Mutating a minibinder against a DUF4325 domain-containing protein

Target, a DUF4325 domain-containing protein from Cyclobacteriaceae: MIQLTEILGKPIAILHSDGLKVYDAIMEELVTNGTVELNFEGVSTCTTAFLNASLGKVLINSPKSTDLIQILNADNSTLEKIQWVKQNALDQARREAREESLREYLENA

Starting binder: MSEELRRRLEEEYREQLRESGDLWPLEQVRAAREALRRGLDRYSGVEDEEEAELVYLAIVAAIDEILFAGGNLEEILAEKIEEQLKEVR

Folding the sequences together gives this model.
Amino acid sequence: MIQLTEILGKPIAILHSDGLKVYDAIMEELVTNGTVELNFEGVSTCTTAFLNASLGKVLINSPKSTDLIQILNADNSTLEKIQWVKQNALDQARREAREESLREYLENA
Amino acid sequence: MSEELRRRLEEEYREQLRESGDLWPLEQVRAAREALRRGLDRYSGVEDEEEAELVYLAIVAAIDEILFAGGNLEEILAEKIEEQLKEVR
């Protein structure tokens, strides 16, 4: 389980750079344990900038991780932002996969 | 506010727009840019590093809220500044 306030050392998840720290922690947990619980307990402010750099980046790089990441103790405002970030990240991952397939097709045509 | 924090703030704003800029309504992007400008202007003279860091965080949070949900620029910026400064006390 990843306790965000412990990883960040503060009750806020605002900065893109803070998101990158959490991204690294999520990736390590996925490698080590195969699943991860992301615990928002004690987080008073959460931004889309933070979420894009953490959860969003994980999902762009590894879309199948969607079912391996559980969100704990997030309030409704944070959950709304999380859902928005997840949808956009998954849409981007699908676009990138399609573009790569098209590029390979054109190169072999 | 230190030159380092100003650079970090501008970089955070640029990064946020680079990743999600096309997803935001244009009116909210304009309001967020104005929030950045007003925050930098109003708090440019803050020399205490701990206070300057809180102001920086408040401006980033205000920008995010304006981008995500819209709303009144003056109210949101003031609320975020007040919230961050109160957490020090």
């Amino acid at each position: 389980m990843i306790q965000l306030t412990e990883i960040l050392g503060k009750p806020i998840a605002i900065l893109h750079s803070d998101g990158l720290k959490v991204y690294d922690a999520i990736m390590e947990e996925l490698v080590t344990n195969g699943t991860v619980e992301l615990n928002f307990e004690g987080v008073s402010t959460c931004t889309t900038a933070f979420l894009n750099a953490s959860l969003g980046k994980v999902l762009i790089n590894s879309p199948k991780s969607t079912d391996l990441i559980q969100i704990l103790n997030a309030d409704n405002s944070t959950l709304e932002k999380i859902q928005w970030v997840k949808q956009n990240a998954l849409d981007q991952a699908r676009r990138e996969a399609r573009e790569e397939s098209l590029r390979e097709y054109l190169e072999n045509a | 506010m230190s030159e380092e924090l100003r650079r970090r703030l501008e970089e955070e704003y640029r990064e946020q727009l680079r990743e999600s800029g096309d997803l935001w309504p244009l009116e909210q992007v304009r309001a967020a840019r104005e929030a950045l400008r007003r925050g930098l202007d109003r708090y440019s003279g803050v020399e205490d590093e701990e206070e300057a860091e809180l102001v920086y965080l408040a401006i980033v949070a205000a920008i995010d809220e304006i981008l995500f949900a819209g709303g009144n620029l003056e109210e949101i910026l003031a609320e975020k500044i007040e919230e961050q400064l109160k957490e020090v006390r």

All structures and effects on binding described here come from computational prediction, not from experiment.

The first mutant changes the binder's Gln16 to Arg, Val60 to Asn and Asp64 to Glu. Gln16 touches target Thr48 and Ala49, and Val60 rests on target Ile14 and Leu15. Asp64 hydrogen-bonds to target Thr48 and the Ala49 backbone, and forms a salt bridge with target Lys81. The combination is expected to hurt badly. No reliable complex emerges, so no single mutation can be blamed, and the starting design remains the incumbent.

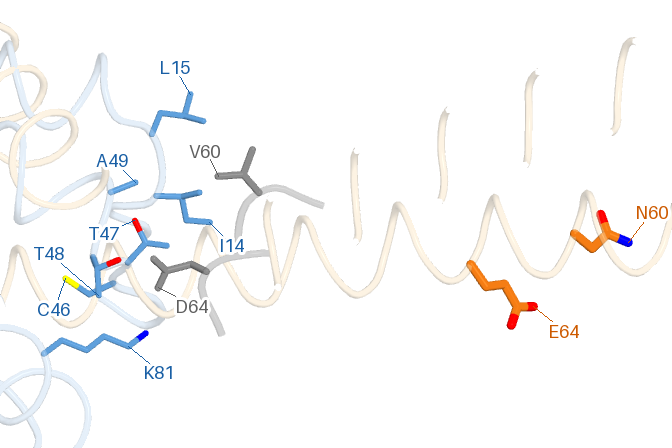
Asp64 to Glu and Val60 to Asn, overlaid on the earlier pose near target Ile14, Thr48 and Lys81, with old side chains gray, new ones orange and target residues blue. In every panel, a dashed line is a polar contact in that particular model; the text goes by what most predictions agree on, which may be fewer bonds.

Next come Glu12 to Met, Glu15 to Leu and Glu19 to Tyr, replacing three binder residues that hydrogen-bond to target His16. The set is predicted to be neutral and is not kept. Met12 has no lasting contact, Leu15 leans on the histidine, and Tyr19 reaches target His16, Asn52 and Ala53. New packing may offset the lost bonds.

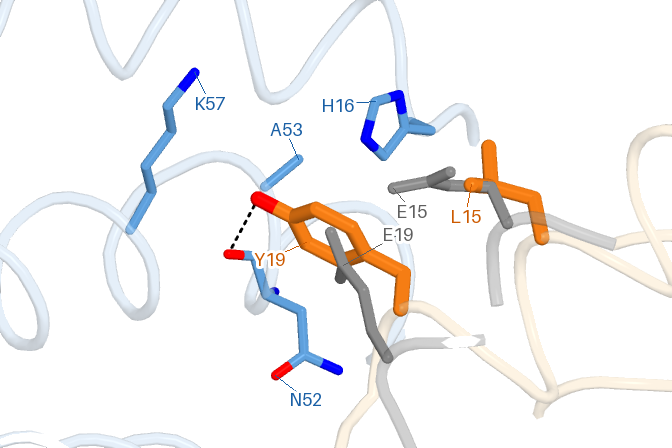
Glu19 to Tyr and Glu15 to Leu, with target His16, Asn52 and Ala53.

Trp24 to Tyr, Val60 to Leu and Asp64 to Thr alter the binder's contacts with target Trp84, Ile14 and Thr48, respectively. The mutant is predicted to be strongly deleterious. Its placement on the target is uncertain, leaving no contacts to interpret.

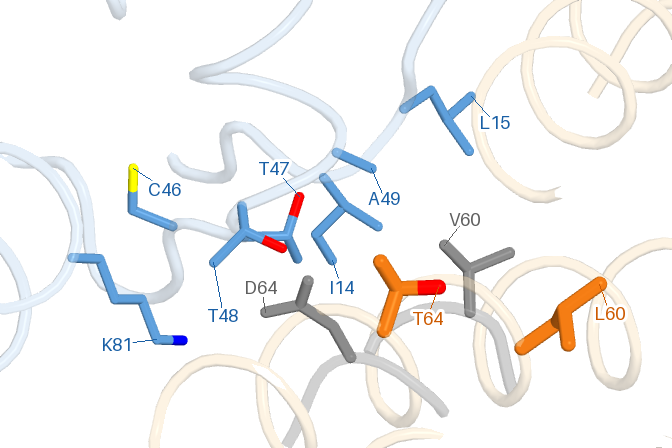
Asp64 to Thr and Val60 to Leu, overlaid on the earlier pose near target Ile14, Leu15 and Thr48.

Another mutant combines Glu12 to Tyr, Asp64 to Leu and Phe68 to Leu. Glu12 touches target Leu15 and His16, Asp64 bonds to target Thr48, and Phe68 lies against target Thr48, Glu80, Lys81 and Trp84. This is expected to hurt severely. Again there is no trustworthy pose, and again Asp64 is among the residues replaced.

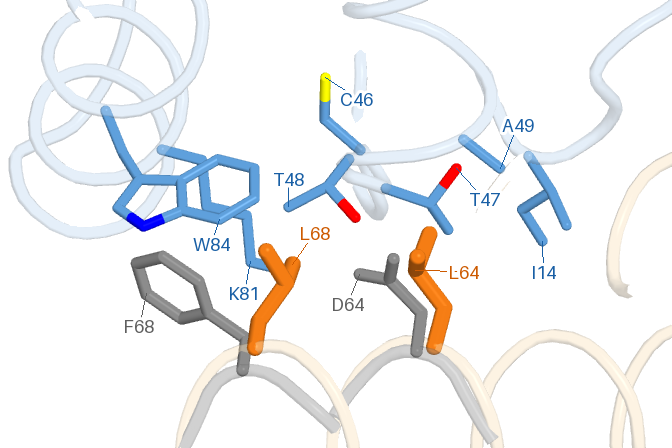
Asp64 to Leu and Phe68 to Leu, overlaid on the earlier pose near target Thr48, Lys81 and Trp84.

Asp64 to Gln, alone, changes the side chain that links target Thr48, Ala49 and Lys81. It is predicted to be highly deleterious. One mutation suffices to lose a dependable pose. Target Thr48 and Ala49 begin a helix, where backbone NH groups lack partners, and a short carboxylate probably caps them well. Glutamine is longer and uncharged, and none of the earlier substitutes offers both aspartate's charge and its reach.

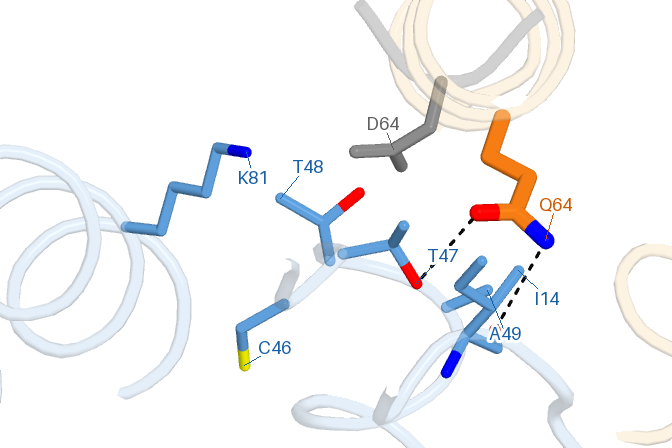
Asp64 to Gln, with target Thr47, Thr48, Ala49 and Lys81.

Pro25 to Ser, Gln84 to Lys and Glu87 to Leu follow. The loop residue Pro25 has no stable contact, while in the binder's fourth helix Gln84 grazes target Ile12 and Ile14, and Glu87 grazes target Ser44. The trio is expected to help greatly and becomes the incumbent. The new side chains touch little, but binder Gln16 gains contacts with target Leu15 and His16, and binder Arg18 meets target Leu106. Some contacts go, including the Asp64 salt bridge. The binder may settle differently, though the contacts do not explain so large a gain.

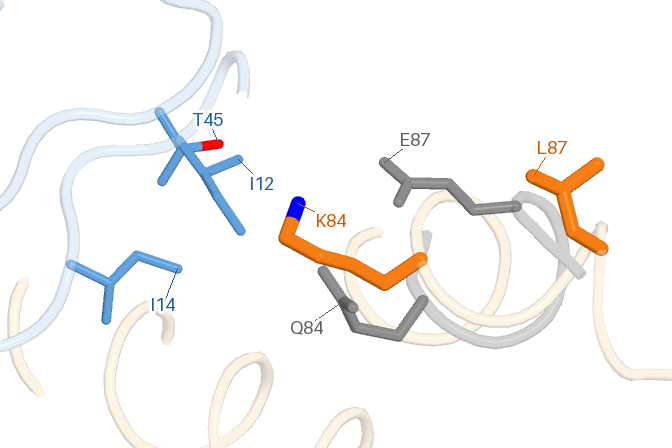
Gln84 to Lys and Glu87 to Leu, with the old binder overlaid on the new pose near target Ile12, Ile14 and Thr45.

Leu54 to Asn and Ile76 to Gly change a helix position and a loop position, neither in steady contact with the target. The pair is predicted to be beneficial and is carried forward. Both stay off the interface, yet binder Ser20 now meets target Ala49, and binder Leu23 regains target Asn88. Any effect is presumably indirect, through the binder's shape.

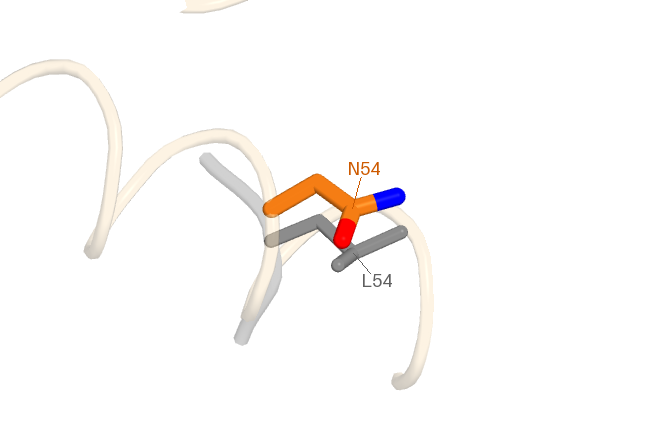
Leu54 to Asn, with no target residue near enough to draw.

Asp22 to Trp replaces a residue in the binder's first helix that hydrogen-bonds to target Asn52 and Asn88 but sits near the like-charged target Glu99. The mutation is expected to help, giving a new incumbent. Trp22 packs against all three plus target Arg95 and Arg98, and its backbone bonds to the latter. The broad indole probably fills this polar site better while removing the charge repulsion.

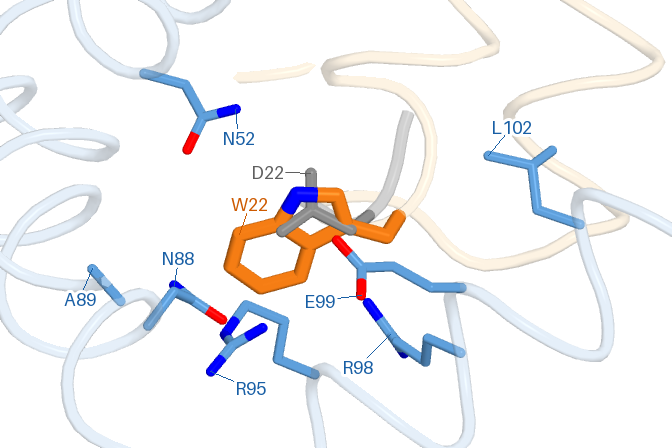
Asp22 to Trp, with target Asn52, Asn88, Arg95, Arg98 and Glu99.

The next mutant carries Glu15 to Leu, Leu57 to Phe and Val60 to Ala. Binder Glu15 now has no steady partner, Leu57 covers target Ile14 and Leu15, and Val60 covers target Ile14. The changes are predicted to be deleterious. Phe57 keeps only target Leu15, and Ala60 hardly reaches target Ile14, so poorer burial of that isoleucine is a likely cause.

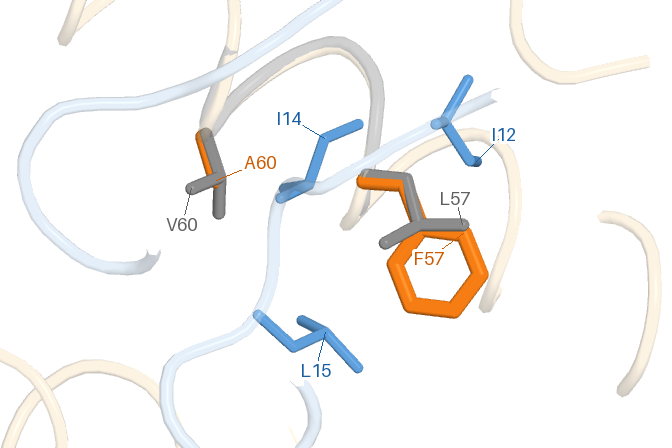
Leu57 to Phe and Val60 to Ala, with target Ile12, Ile14 and Leu15.

Leu87 to Lys changes a residue that skims target Ile12, Ser44 and Thr45. It is predicted to be neutral, and the incumbent stands. Lysine skims the same residues, suggesting that this edge position need not be hydrophobic.

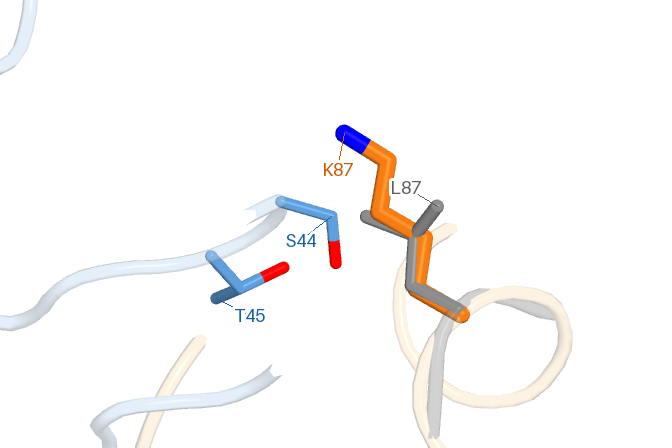
Leu87 to Lys, with target Ser44 and Thr45.

Ser25 to Pro restores the original residue where serine just brushes target Arg98. Little change in binding is expected, and serine stays. Pro25 packs against the arginine, but a few contacts lapse, including the bond from binder Arg33 to target Tyr105. In this background, at least, serine seems unnecessary for the earlier gain.

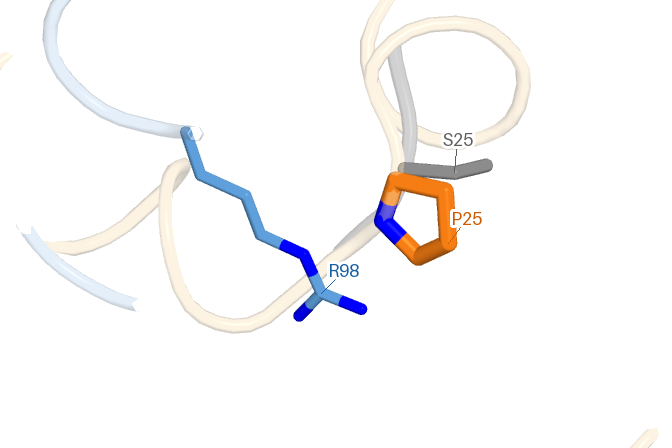
Ser25 to Pro, with target Arg98.

Trp22 to Tyr, Asp64 to Phe and Phe68 to Pro involve the binder residues beside target Arg98, Thr48 and Trp84, respectively. Together they are expected to hurt a great deal. Tyr22 retains most of tryptophan's partners, but Phe64 makes neither hydrogen bonds nor a salt bridge, and Pro68 touches only target Thr48. Losing Asp64 could be enough, and proline may also distort the binder's third helix.

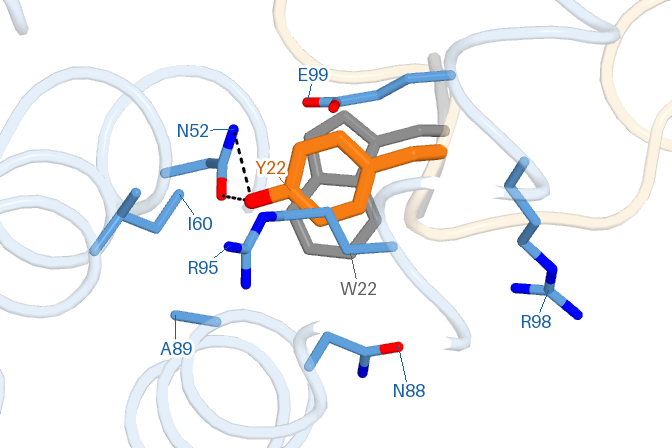
Trp22 to Tyr, with target Asn52, Arg95, Arg98 and Glu99.

Arg30 to Trp alters a residue in the binder's second helix that lightly touches target Tyr105. The swap is predicted to be neutral and is dropped. Trp30 packs on the tyrosine, perhaps offset by binder Glu19 and Trp22 each losing a contact.

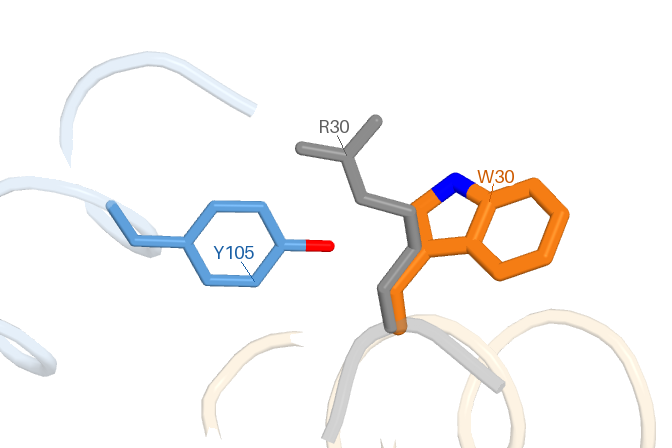
Arg30 to Trp, with target Tyr105.

Val60 to Thr and Phe68 to Asp put polar groups where the binder meets target Ile14 and target Glu80, Lys81 and Trp84. The prediction is strongly deleterious. Thr60 scarcely touches the isoleucine, and Asp68 keeps only the lysine. Both sites probably prefer nonpolar cover, though their shares cannot be separated.

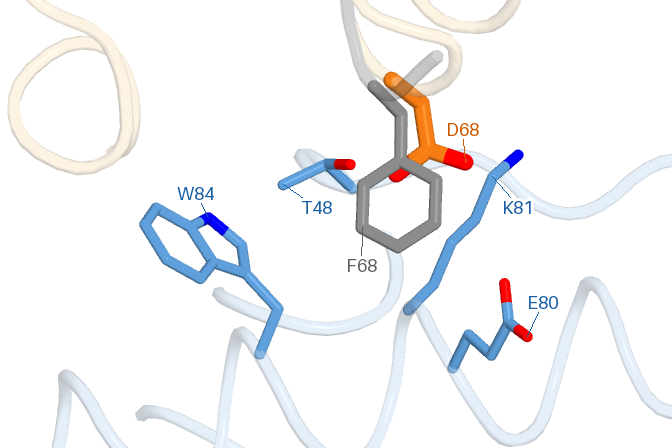
Phe68 to Asp, with target Glu80, Lys81 and Trp84.

Arg30 to Lys and Leu87 to Ala change residues in glancing contact with target Tyr105 and with target Ile12, Ser44 and Thr45. They are expected to neither help nor hurt, and are not adopted. Lys30 packs on the tyrosine and Ala87 stays marginal, so both positions again look tolerant.

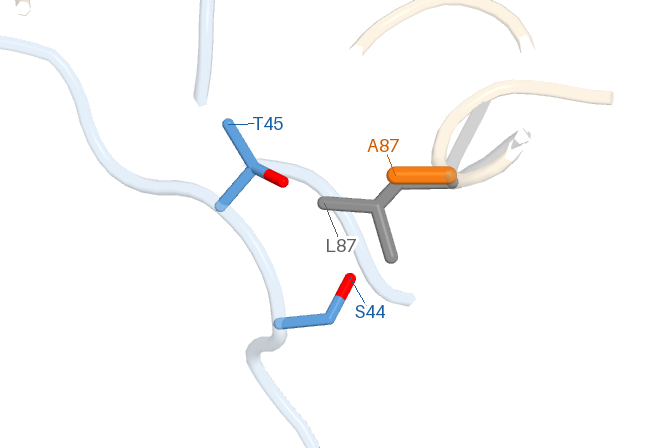
Leu87 to Ala, with target Ser44 and Thr45.

Glu19 to Asp accompanies Phe68 to Glu. Glu19 lies against target His16 and bonds through its backbone to target Asn52, while Phe68 covers target Glu80, Lys81 and Trp84. The pair is expected to hurt considerably. Asp19 trades the histidine for a salt bridge with target Lys57, and Glu68 hydrogen-bonds to target Thr48 but leaves target Glu80 and Trp84. The new polar bonds apparently cannot replace the lost packing.

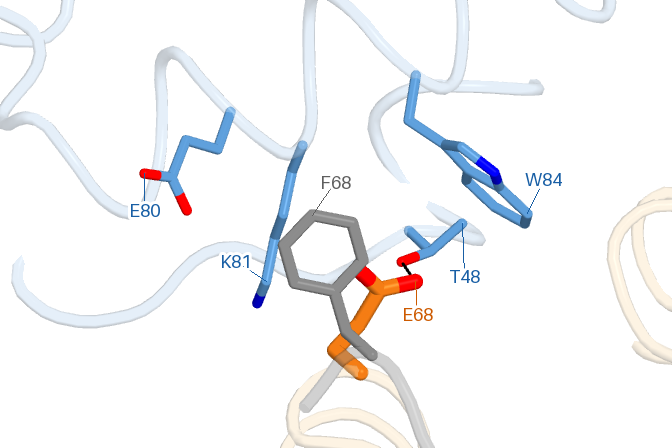
Phe68 to Glu, with target Thr48, Glu80, Lys81 and Trp84.

Ser25 to Gln and Leu57 to Glu change the residue brushing target Arg98 and the one covering target Ile14 and Leu15. This mutant is predicted to be neutral, leaving the incumbent in place. Gln25 remains peripheral. Glu57 keeps both hydrophobic contacts, and its new salt bridge with target Lys10 may balance its proximity to target Asp18.

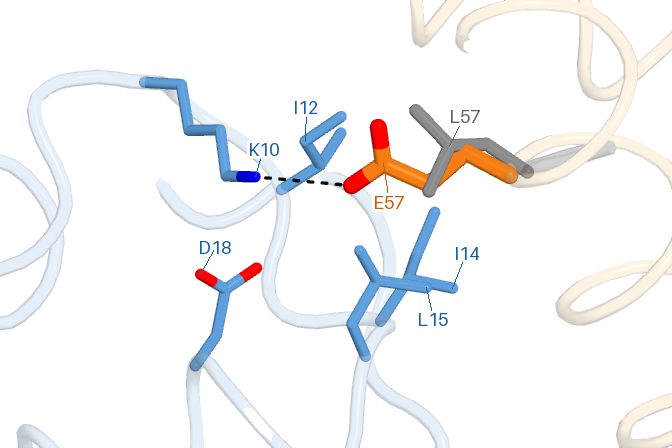
Leu57 to Glu, with target Lys10, Ile14, Leu15 and Asp18.

Gly21 to Ala, Phe68 to Pro and Gly70 to Asn come together. Gly21 grazes target Leu102, Phe68 spans target Glu80, Lys81 and Trp84, and the loop residue Gly70 has no regular partner. A large deleterious effect is predicted. Ala21 packs on the leucine and Asn70 gains nothing, while Pro68 holds only target Trp84 and binder Glu19 and Ser20 lose their bonds to target Asn52. Losing the phenyl ring is a plausible cause, as is losing either glycine's flexibility.

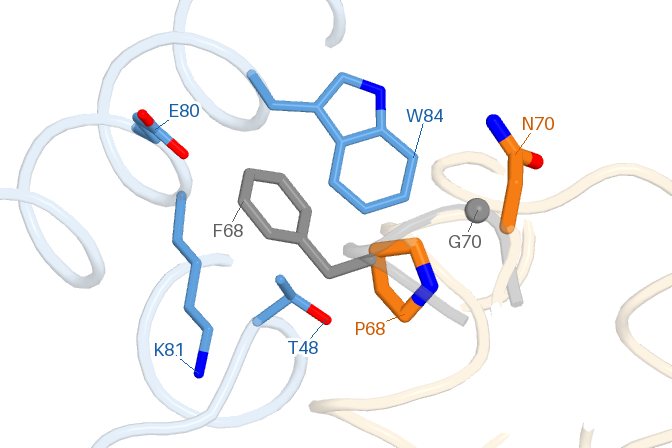
Phe68 to Pro and Gly70 to Asn, with target Glu80, Lys81 and Trp84.

Gln16 to Ser shortens a binder residue resting on target His16 and Ala49. It is predicted to be neutral and is not retained. Ser16 keeps only the histidine, so the alanine contact appears dispensable.

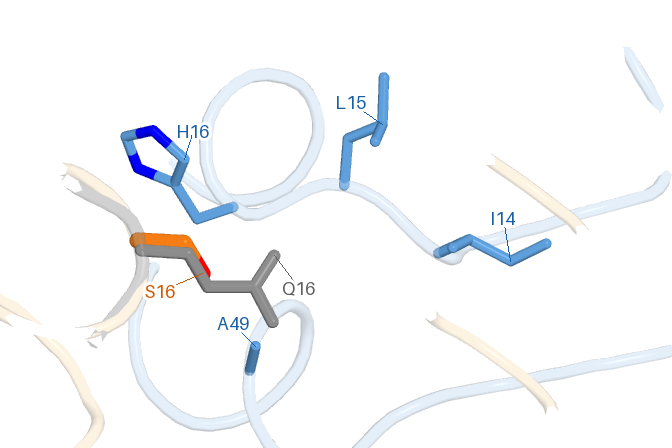
Gln16 to Ser, with target His16 and Ala49.

The best design is the incumbent carrying Asp22 to Trp, Pro25 to Ser, Leu54 to Asn, Ile76 to Gly, Gln84 to Lys and Glu87 to Leu. Its modelled interface is confident, and it is predicted to bind far better than the start.

Final binder: MSEELRRRLEEEYREQLRESGWLWSLEQVRAAREALRRGLDRYSGVEDEEEAENVYLAIVAAIDEILFAGGNLEEGLAEKIEEKLKLVR

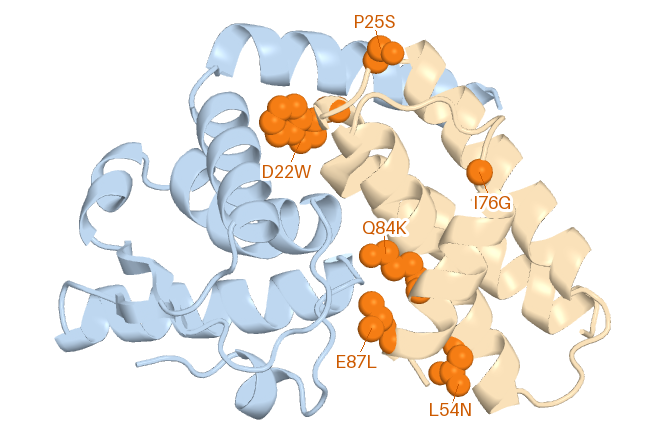
The final complex, with the target pale blue, the binder pale orange and the side chains that differ from the start as orange spheres.

The predictions favor, above all, aspartate at binder position 64, bonding to target Thr48 at the start of its helix and pairing with target Lys81. They favor a large aromatic at 22, among target Asn52, Asn88, Arg95, Arg98 and Glu99, over an acid. Phe68 against target Lys81 and Trp84, and Val60 against target Ile14, also look worth keeping, although neither was changed alone. Binder Leu23 and Trp24 add nonpolar cover on target Trp84, as Leu26 and Val29 do on target Leu102 and Tyr105. Positions 16, 25, 30 and 87 tolerate some variety, and 57 accepts glutamate in a mutant that still covers target Ile14. The changes to avoid are replacing Asp64, putting an acid or proline at 68, and uncovering target Ile14.